# Antibody Fv variants against toxin RelG

The target is toxin RelG from Streptomycetaceae.

Target sequence: MKYAFRFTTAAQRQLRTISRPDAMRILTALTALGDDPYRQDADVKKLTGPSGLYRLRVGSYRIAYQINDGELLILVVKVGDRRDVYRNL

Starting Fv, each chain numbered sequentially: VH: EVQLVQSGAEVKKPGSSVKVSCKASGGSFSYYFYSWVRQAPGQGLEWMGVIAALSGITNYAQKFQGRVTITADESTSTAYMELSSLRSEDTAVYYCARHNINQDNGLYIAYWGQGTLVTVSS VL: NFMLTQPHSVSESPGKTVTISCTRSSGSIGRSIVQWYQQRPGSAPTTVIYDDSKRFIGVPDRFSGSIDSSSNSASLTISGLKTEDEADYYCQSSDNTLDEEVFGGGTKLTVL

Predicted starting complex, target first:
Amino acid sequence: MKYAFRFTTAAQRQLRTISRPDAMRILTALTALGDDPYRQDADVKKLTGPSGLYRLRVGSYRIAYQINDGELLILVVKVGDRRDVYRNL
Amino acid sequence: EVQLVQSGAEVKKPGSSVKVSCKASGGSFSYYFYSWVRQAPGQGLEWMGVIAALSGITNYAQKFQGRVTITADESTSTAYMELSSLRSEDTAVYYCARHNINQDNGLYIAYWGQGTLVTVSS
Amino acid sequence: NFMLTQPHSVSESPGKTVTISCTRSSGSIGRSIVQWYQQRPGSAPTTVIYDDSKRFIGVPDRFSGSIDSSSNSASLTISGLKTEDEADYYCQSSDNTLDEEVFGGGTKLTVL
Repeated sequence: MKYAFRFTTAAQRQLRTISRPDAMRILTALTALGDDPYRQDADVKKLTGPSGLYRLRVGSYRIAYQINDGELLILVVKVGDRRDVYRNL
Repeated sequence: EVQLVQSGAEVKKPGSSVKVSCKASGGSFSYYFYSWVRQAPGQGLEWMGVIAALSGITNYAQKFQGRVTITADESTSTAYMELSSLRSEDTAVYYCARHNINQDNGLYIAYWGQGTLVTVSS
Repeated sequence: NFMLTQPHSVSESPGKTVTISCTRSSGSIGRSIVQWYQQRPGSAPTTVIYDDSKRFIGVPDRFSGSIDSSSNSASLTISGLKTEDEADYYCQSSDNTLDEEVFGGGTKLTVL
């Protein structure tokens, strides 16, 4: 069963600052994630902490997201370049 | 500057409920995760639960499951913790805390509120 | 579920170095990340170390964090001890299976 995607306002804004080819690569990778978000994937890591947050790598980008199994929903919380990881939180 | 300002001390009777507020400033409220941590007199820190402010998704420590409710109100930039069926051992200072996100590692508590003393006595 | 065990108290003289240990009871310390918090008497905790070894903003470089996989422990080391360092110190890690935070029992540091 395919998961739907939603983006926080912050994640939407972050995507708009990224080049169109890179944004398309990120969206393509997210679509593949939605088919089975729990499959083994070297680019997926469960982040430490109590939130159930996951991180997907796409090139130099990091996508932080939550999975809501009850609603079959992946909520993208943050999209950022690796170089910016420590700057804005 | 990041600030977490909590509501004032409360005195409660056993069996009642308490709701503590935590008003956040110095960032976009909905981008963050907020935990509640308590400390009984002379004791250590005890994690109670967390909320993702944007989604309202919560996760509670097993010990508090069924008694704690954590909520968030974006319009006022305020997180809340409600603890029901109070007992004398719930007497503690209750802290709210804001997590930062390291996208490679995860959440860590970065900022703490000043604490709210809740005293439960007959 | 795992526990984080800290010594109840440690003491050392001004100018000296102290190390506070934090031992994980089950599973590898390396499976999660360790944070450290300082709490002065009557005050809220403040974050000292995050991501095992990174100092939070404003924390002096005489504070350092480390991981020792062989003893399954984390350590907070404070060099050049000052009287203002007298506080309770808590380690914290996450149970990534239960999605819960776990605090150590705390260590009272006395500078004398």

All structures here, and every judgment of how a change affects binding, are computed rather than measured.

## Heavy Y to F at position 31, light S to Q at position 94

Heavy Y31 rests against target A10 and hydrogen-bonds to target R13. Light S94 touches target G49 and hydrogen-bonds to its backbone. If both changes are applied, predicted binding goes down, so the starting design remains the baseline. The mutant cannot be placed reliably on the target, and neither change can be singled out.

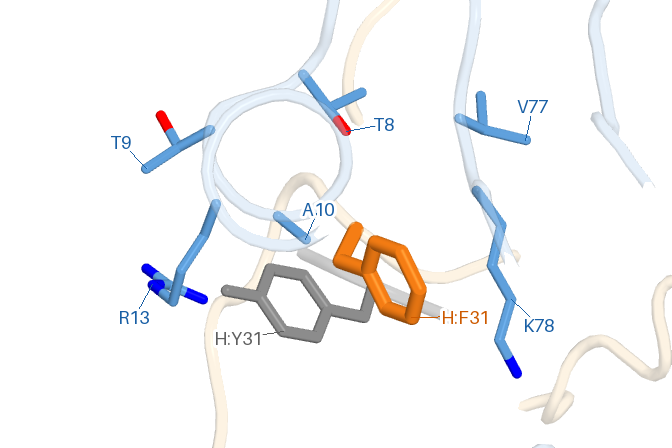
Heavy Y to F at position 31, with the old side chain gray, the new one orange and target residues, including A10 and R13, blue. Each close-up shows one of several predicted models, with close polar atoms joined by dashes; the text goes by what most predictions agree on, which may be fewer bonds.

## Heavy Y to D at position 31

This mutant replaces only the tyrosine beside target A10 and R13. The predicted effect on binding is a large increase, and it becomes the baseline.

Heavy D31 gives up the R13 bond, stays against A10 and hydrogen-bonds to the backbone of target T9 and A10. These residues begin a helix, where exposed backbone NH groups likely suit a short, negatively charged side chain. Elsewhere, heavy I101 moves from target L53 to K78, and heavy N105 and L107 lose backbone-to-backbone bonds with target T48.

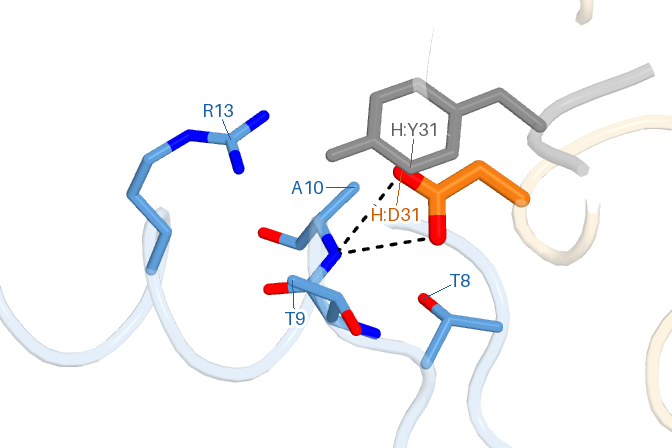
Heavy Y to D at position 31, with target T9, A10 and R13.

## Heavy S to W at position 55, light D to I at position 99

Heavy S55 hydrogen-bonds to target Q66 and touches L75, while light D99 forms a salt bridge with target K46 and touches P50. The prediction is a far worse binder, and the baseline stays. No trustworthy complex emerges. Lost polar contacts or crowding by tryptophan could each contribute.

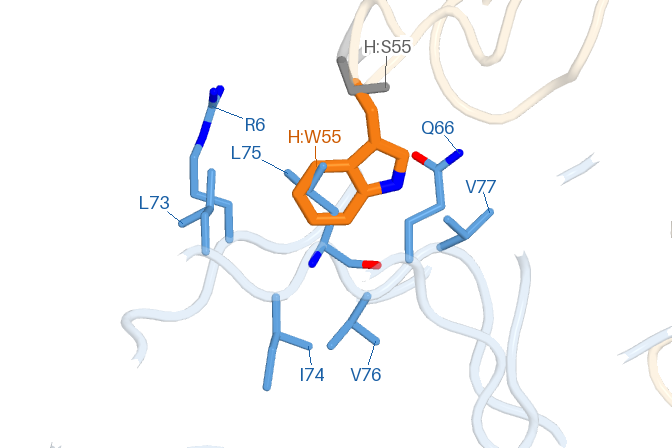
Heavy S to W at position 55, overlaid on the baseline pose near target Q66 and L75.

## Light S to Y at position 94

In the baseline, light S94 only grazes target T48, G49 and P50. Here tyrosine keeps predicted binding about steady and is not carried forward. It lies against all three residues, but light N96 loses its packing with target T48 and its bond to G49, so gains and losses may cancel.

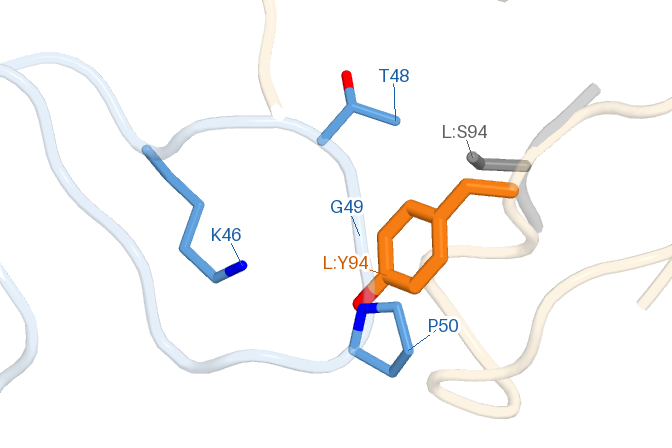
Light S to Y at position 94, with target T48, G49 and P50.

## Heavy D to E at position 31

Heavy D31 bonds to the backbone of target T9 and A10. Relative to the baseline, lengthening it by one carbon greatly reduces predicted binding, so aspartate stays. Glutamate still touches A10 but loses the backbone bonds. Charge alone appears insufficient without the reach that fits the helix end.

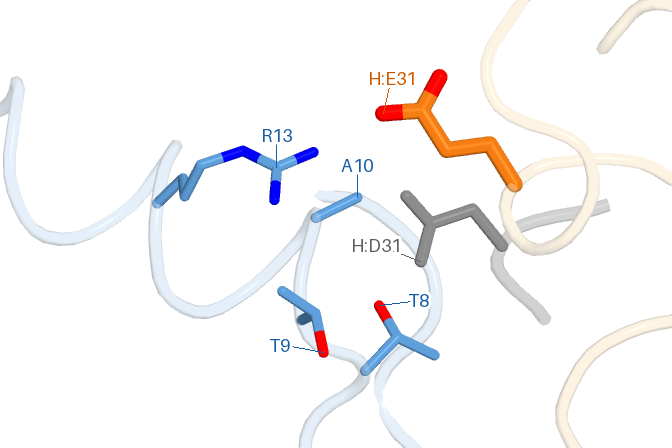
Heavy D to E at position 31, with target T9 and A10.

## Heavy D to M at position 31, heavy G to M at position 106

Heavy D31 holds the helix end at target T9 and A10, and heavy G106 skims target L47 and T48. Following these changes, the Fv is expected to bind far more weakly, and both are dropped. Its placement is uncertain. Methionine cannot reproduce the aspartate's bonds, though added bulk at heavy 106 may also matter.

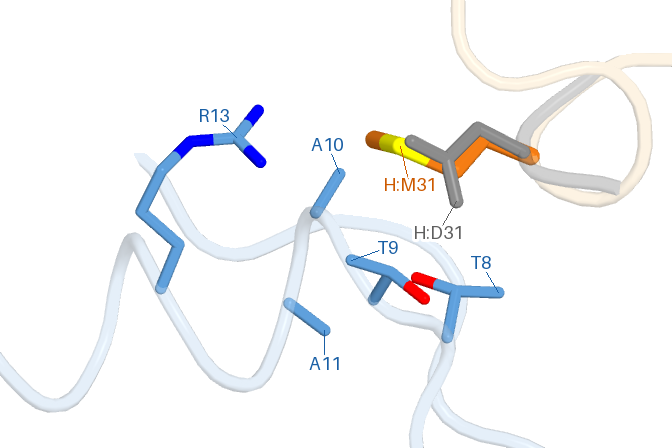
Heavy D to M at position 31, overlaid on the baseline pose near target T9 and A10.

## Heavy N to D at position 105

Heavy N105 hydrogen-bonds to target T48 through its own backbone. If aspartate takes its place, predicted binding falls sharply, so the baseline holds. The bond survives, and only the packing of heavy N59 against target P50 disappears. The contacts do not explain so large a drop.

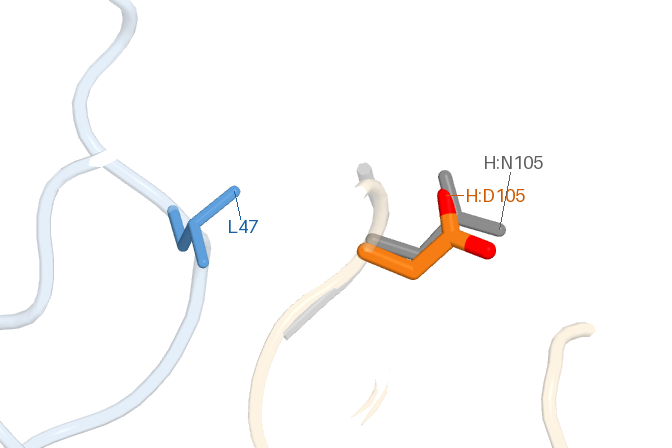
Heavy N to D at position 105, with target L47.

## Heavy I to A at position 57

Heavy I57 makes marginal contact with target Q66 and N68. The computed effect on binding is essentially none, and isoleucine stays. Alanine is just as peripheral, which suggests that this side chain contributes little.

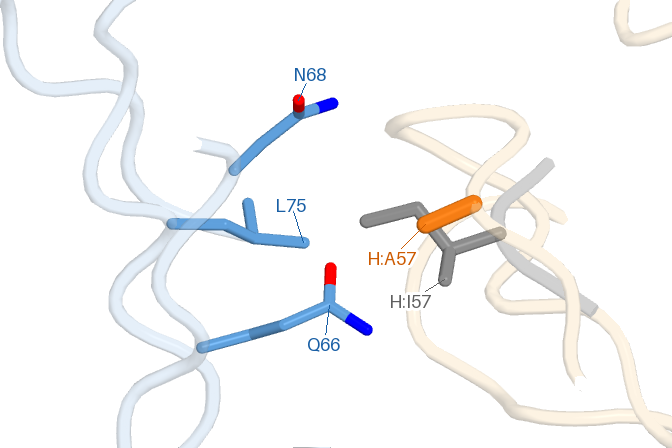
Heavy I to A at position 57, with target Q66, N68 and L75.

## Heavy F to M at position 33

Heavy F33 lies against target S51, L53 and Q66. Methionine gives a much worse predicted binder and is set aside. It keeps S51 and L53 but loses Q66, and heavy L107 parts from target S51. A flat, rigid ring probably fills this space better than a flexible chain.

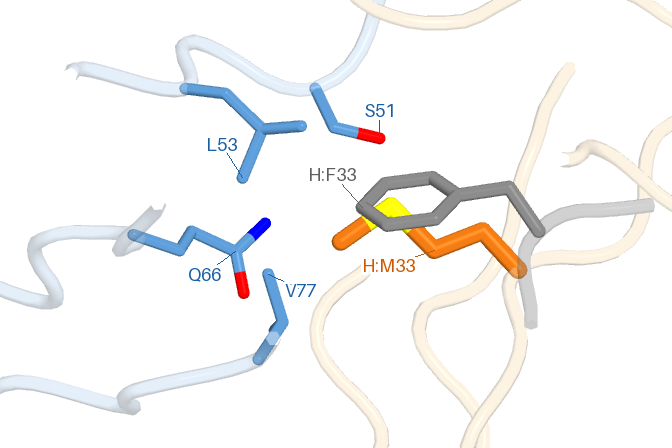
Heavy F to M at position 33, with target S51, L53 and Q66.

## Light R to L at position 31

Light R31 just brushes target T48. Here leucine lowers predicted binding and is not kept. It has no lasting target contact, while heavy N59 and L107 lose packing against target P50 and S51, respectively. Other contacts form, so the cause is unclear and may be indirect.

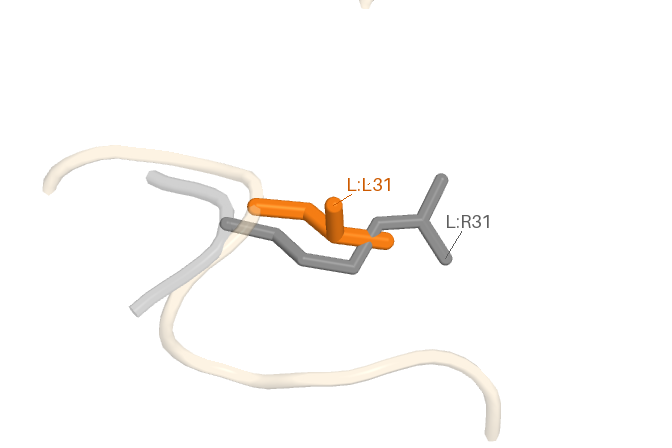
Light R to L at position 31, with no target residue near enough to draw.

## Heavy L to V at position 54, heavy Q to R at position 103

Heavy L54 touches target T8, and heavy Q103 lies against target R62 and K78. Compared with the baseline, this mutant has much weaker predicted binding and is dropped. Valine keeps T8 and adds target L75, while arginine meets target R62, G80 and L89. Heavy D31 also loses its bond to target T9. Added positive charge beside a basic patch is a plausible cause, but this pair cannot establish it.

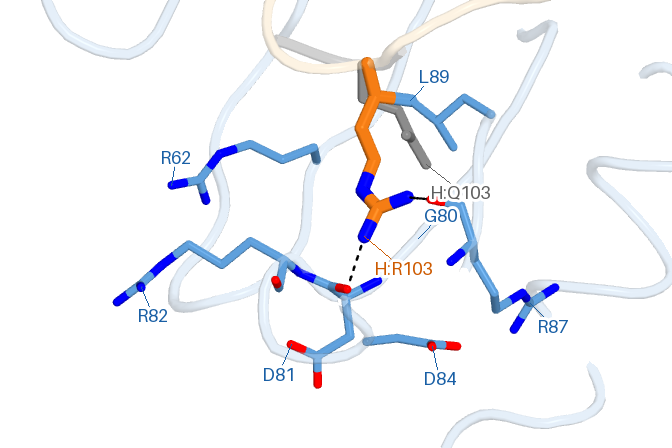
Heavy Q to R at position 103, with target R62, G80 and L89.

## Heavy Q to R at position 103

The glutamine against target R62 and K78 now changes alone. Following this change, the Fv is predicted to bind far more weakly, and glutamine stays. Arginine touches target R62, K78 and G80, with its charge close to that of K78. This change is enough for a large loss by itself, probably through repulsion.

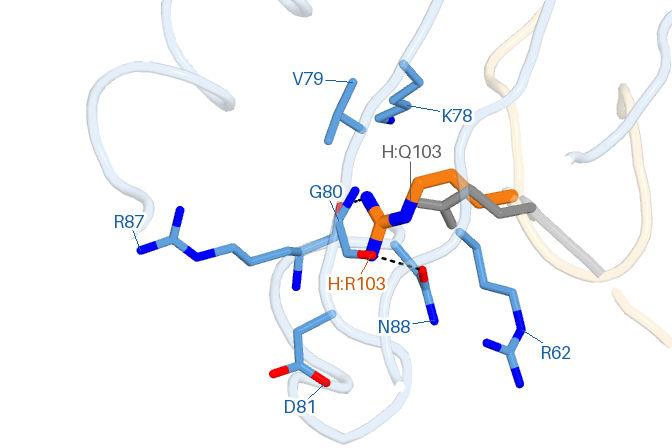
Heavy Q to R at position 103, with target R62, K78 and G80.

## Heavy D to P at position 31

Heavy D31 touches target A10 and bonds to the backbone there and at T9. If proline replaces it, predicted binding drops steeply, so the baseline is unchanged. Proline scarcely reaches target A10 and V77. Like tyrosine and glutamate, it lacks the bonds to the helix backbone, supporting their importance.

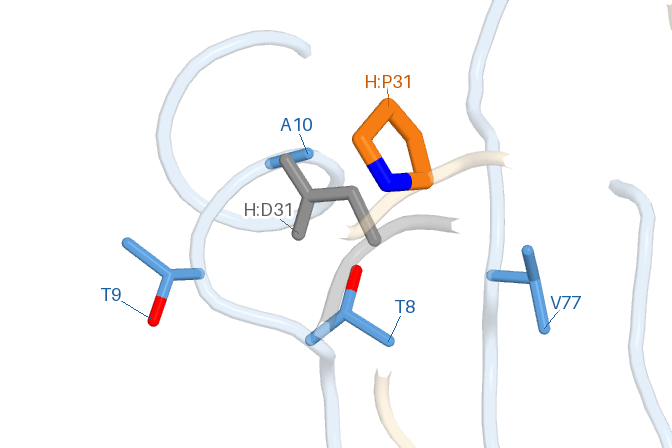
Heavy D to P at position 31, with target T9, A10 and V77.

## Heavy F to R at position 33, light Y to H at position 50

Heavy F33 contacts target S51, L53 and Q66, whereas light Y50, in the framework, has no consistent target contact. The predicted effect on binding is a large decrease, and neither change is kept. The complex is too uncertain to read. Losing the ring at heavy 33 would fit the methionine result, but the light change is untested alone.

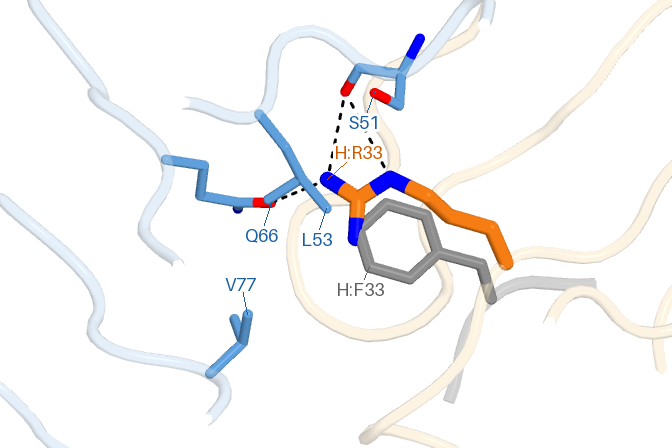
Heavy F to R at position 33, with target S51, L53 and Q66.

## Light E to W at position 101

Light E101 sits against target P50. Tryptophan gives a better predicted binder, which becomes the baseline. It covers target G49 as well as P50, and a broad aromatic face likely suits this glycine and proline better than a carboxylate does. Elsewhere, heavy Q103 gains a hydrogen bond to target K78, and heavy N105 loses its bond to target T48.

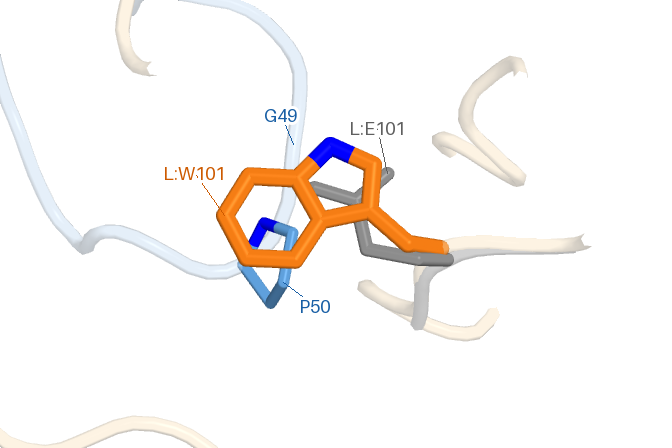
Light E to W at position 101, with target G49 and P50.

## Heavy S to I at position 28, heavy S to L at position 30

Heavy S28 and S30 make glancing contact with target T9 and T8, respectively. Relative to the baseline, the pair improves predicted binding, and both are carried forward. Isoleucine settles against T9, while leucine still only grazes T8. The added nonpolar contact may help, but neither change is isolated.

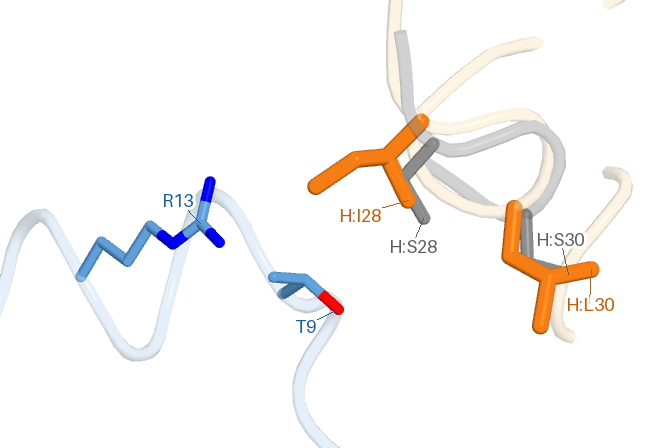
Heavy S to I at position 28 and S to L at position 30, with target T9 and R13.

## Heavy G to V at position 106, light E to Y at position 100

Heavy G106 hardly reaches target L47, and light E100 skims target P50. Following these changes, expected binding is far weaker, so the baseline stands. Neither new residue holds a target contact. The Fv shifts, and heavy Q103 loses its packing with target R62 and its bond to K78. The heavy loop may need glycine's flexibility, although both mutants at heavy 106 carry a second change.

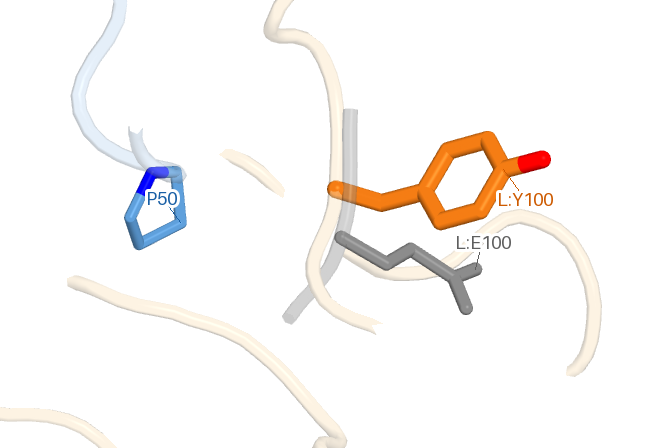
Light E to Y at position 100, with target P50.

## Light R to K at position 31, light D to I at position 99

Light R31 brushes target T48, and light D99 pairs with target K46 while touching P50. If both are changed, predicted binding goes down, and neither change is kept. Lysine remains marginal at T48, isoleucine only grazes target G49 and P50, and light W101 loses its G49 contact. The missing salt bridge is a likely contributor, though the lysine may share responsibility.

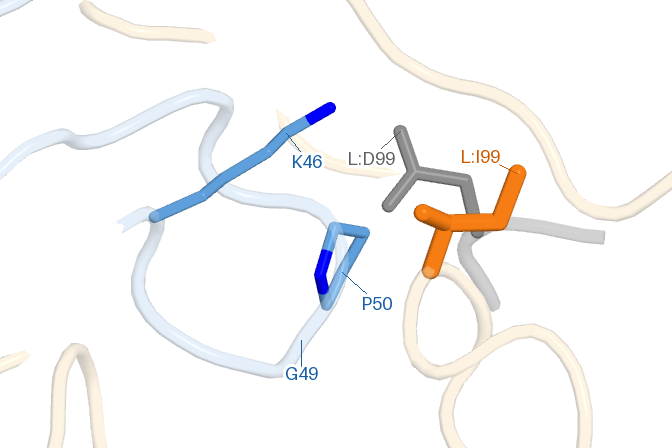
Light D to I at position 99, with target K46, G49 and P50.

## The final design and what the predictions favor

The best design combines heavy S to I at position 28, S to L at position 30 and Y to D at position 31 with light E to W at position 101. Its predicted binding is far better than the start's, and its interface is modelled with confidence.

Final sequence: VH: EVQLVQSGAEVKKPGSSVKVSCKASGGIFLDYFYSWVRQAPGQGLEWMGVIAALSGITNYAQKFQGRVTITADESTSTAYMELSSLRSEDTAVYYCARHNINQDNGLYIAYWGQGTLVTVSS VL: NFMLTQPHSVSESPGKTVTISCTRSSGSIGRSIVQWYQQRPGSAPTTVIYDDSKRFIGVPDRFSGSIDSSSNSASLTISGLKTEDEADYYCQSSDNTLDEWVFGGGTKLTVL

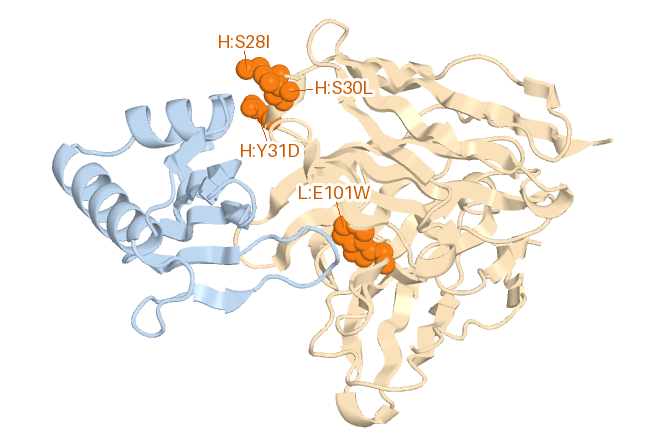
The final complex, with the target pale blue, the binder pale orange and side chains that differ from the start as orange spheres.

Above all, the predictions favor aspartate at heavy 31, bonding to the helix backbone at target T9 and A10. Tyrosine, glutamate and proline all fare far worse. Nearby, nonpolar heavy I28 and L30 are favored as a pair. Aromatic rings are preferred at heavy 33, against target L53 and Q66, and at light 101, over target G49 and P50.

The target's basic residues meet neutral or acidic partners: heavy Q103 at R62 and K78, heavy D104 at R62 and light D99 at K46. Small, polar heavy S55 bonds to target Q66. Of these binder residues, only Q103 is tested alone.

The predictions argue against arginine at heavy 103, methionine at heavy 33, aspartate at heavy 105 and leucine at light 31. Paired changes suggest, less firmly, keeping heavy S55, heavy G106 and light D99. Extra contact is not enough by itself, as tyrosine at light 94 touches more of the target without a predicted gain.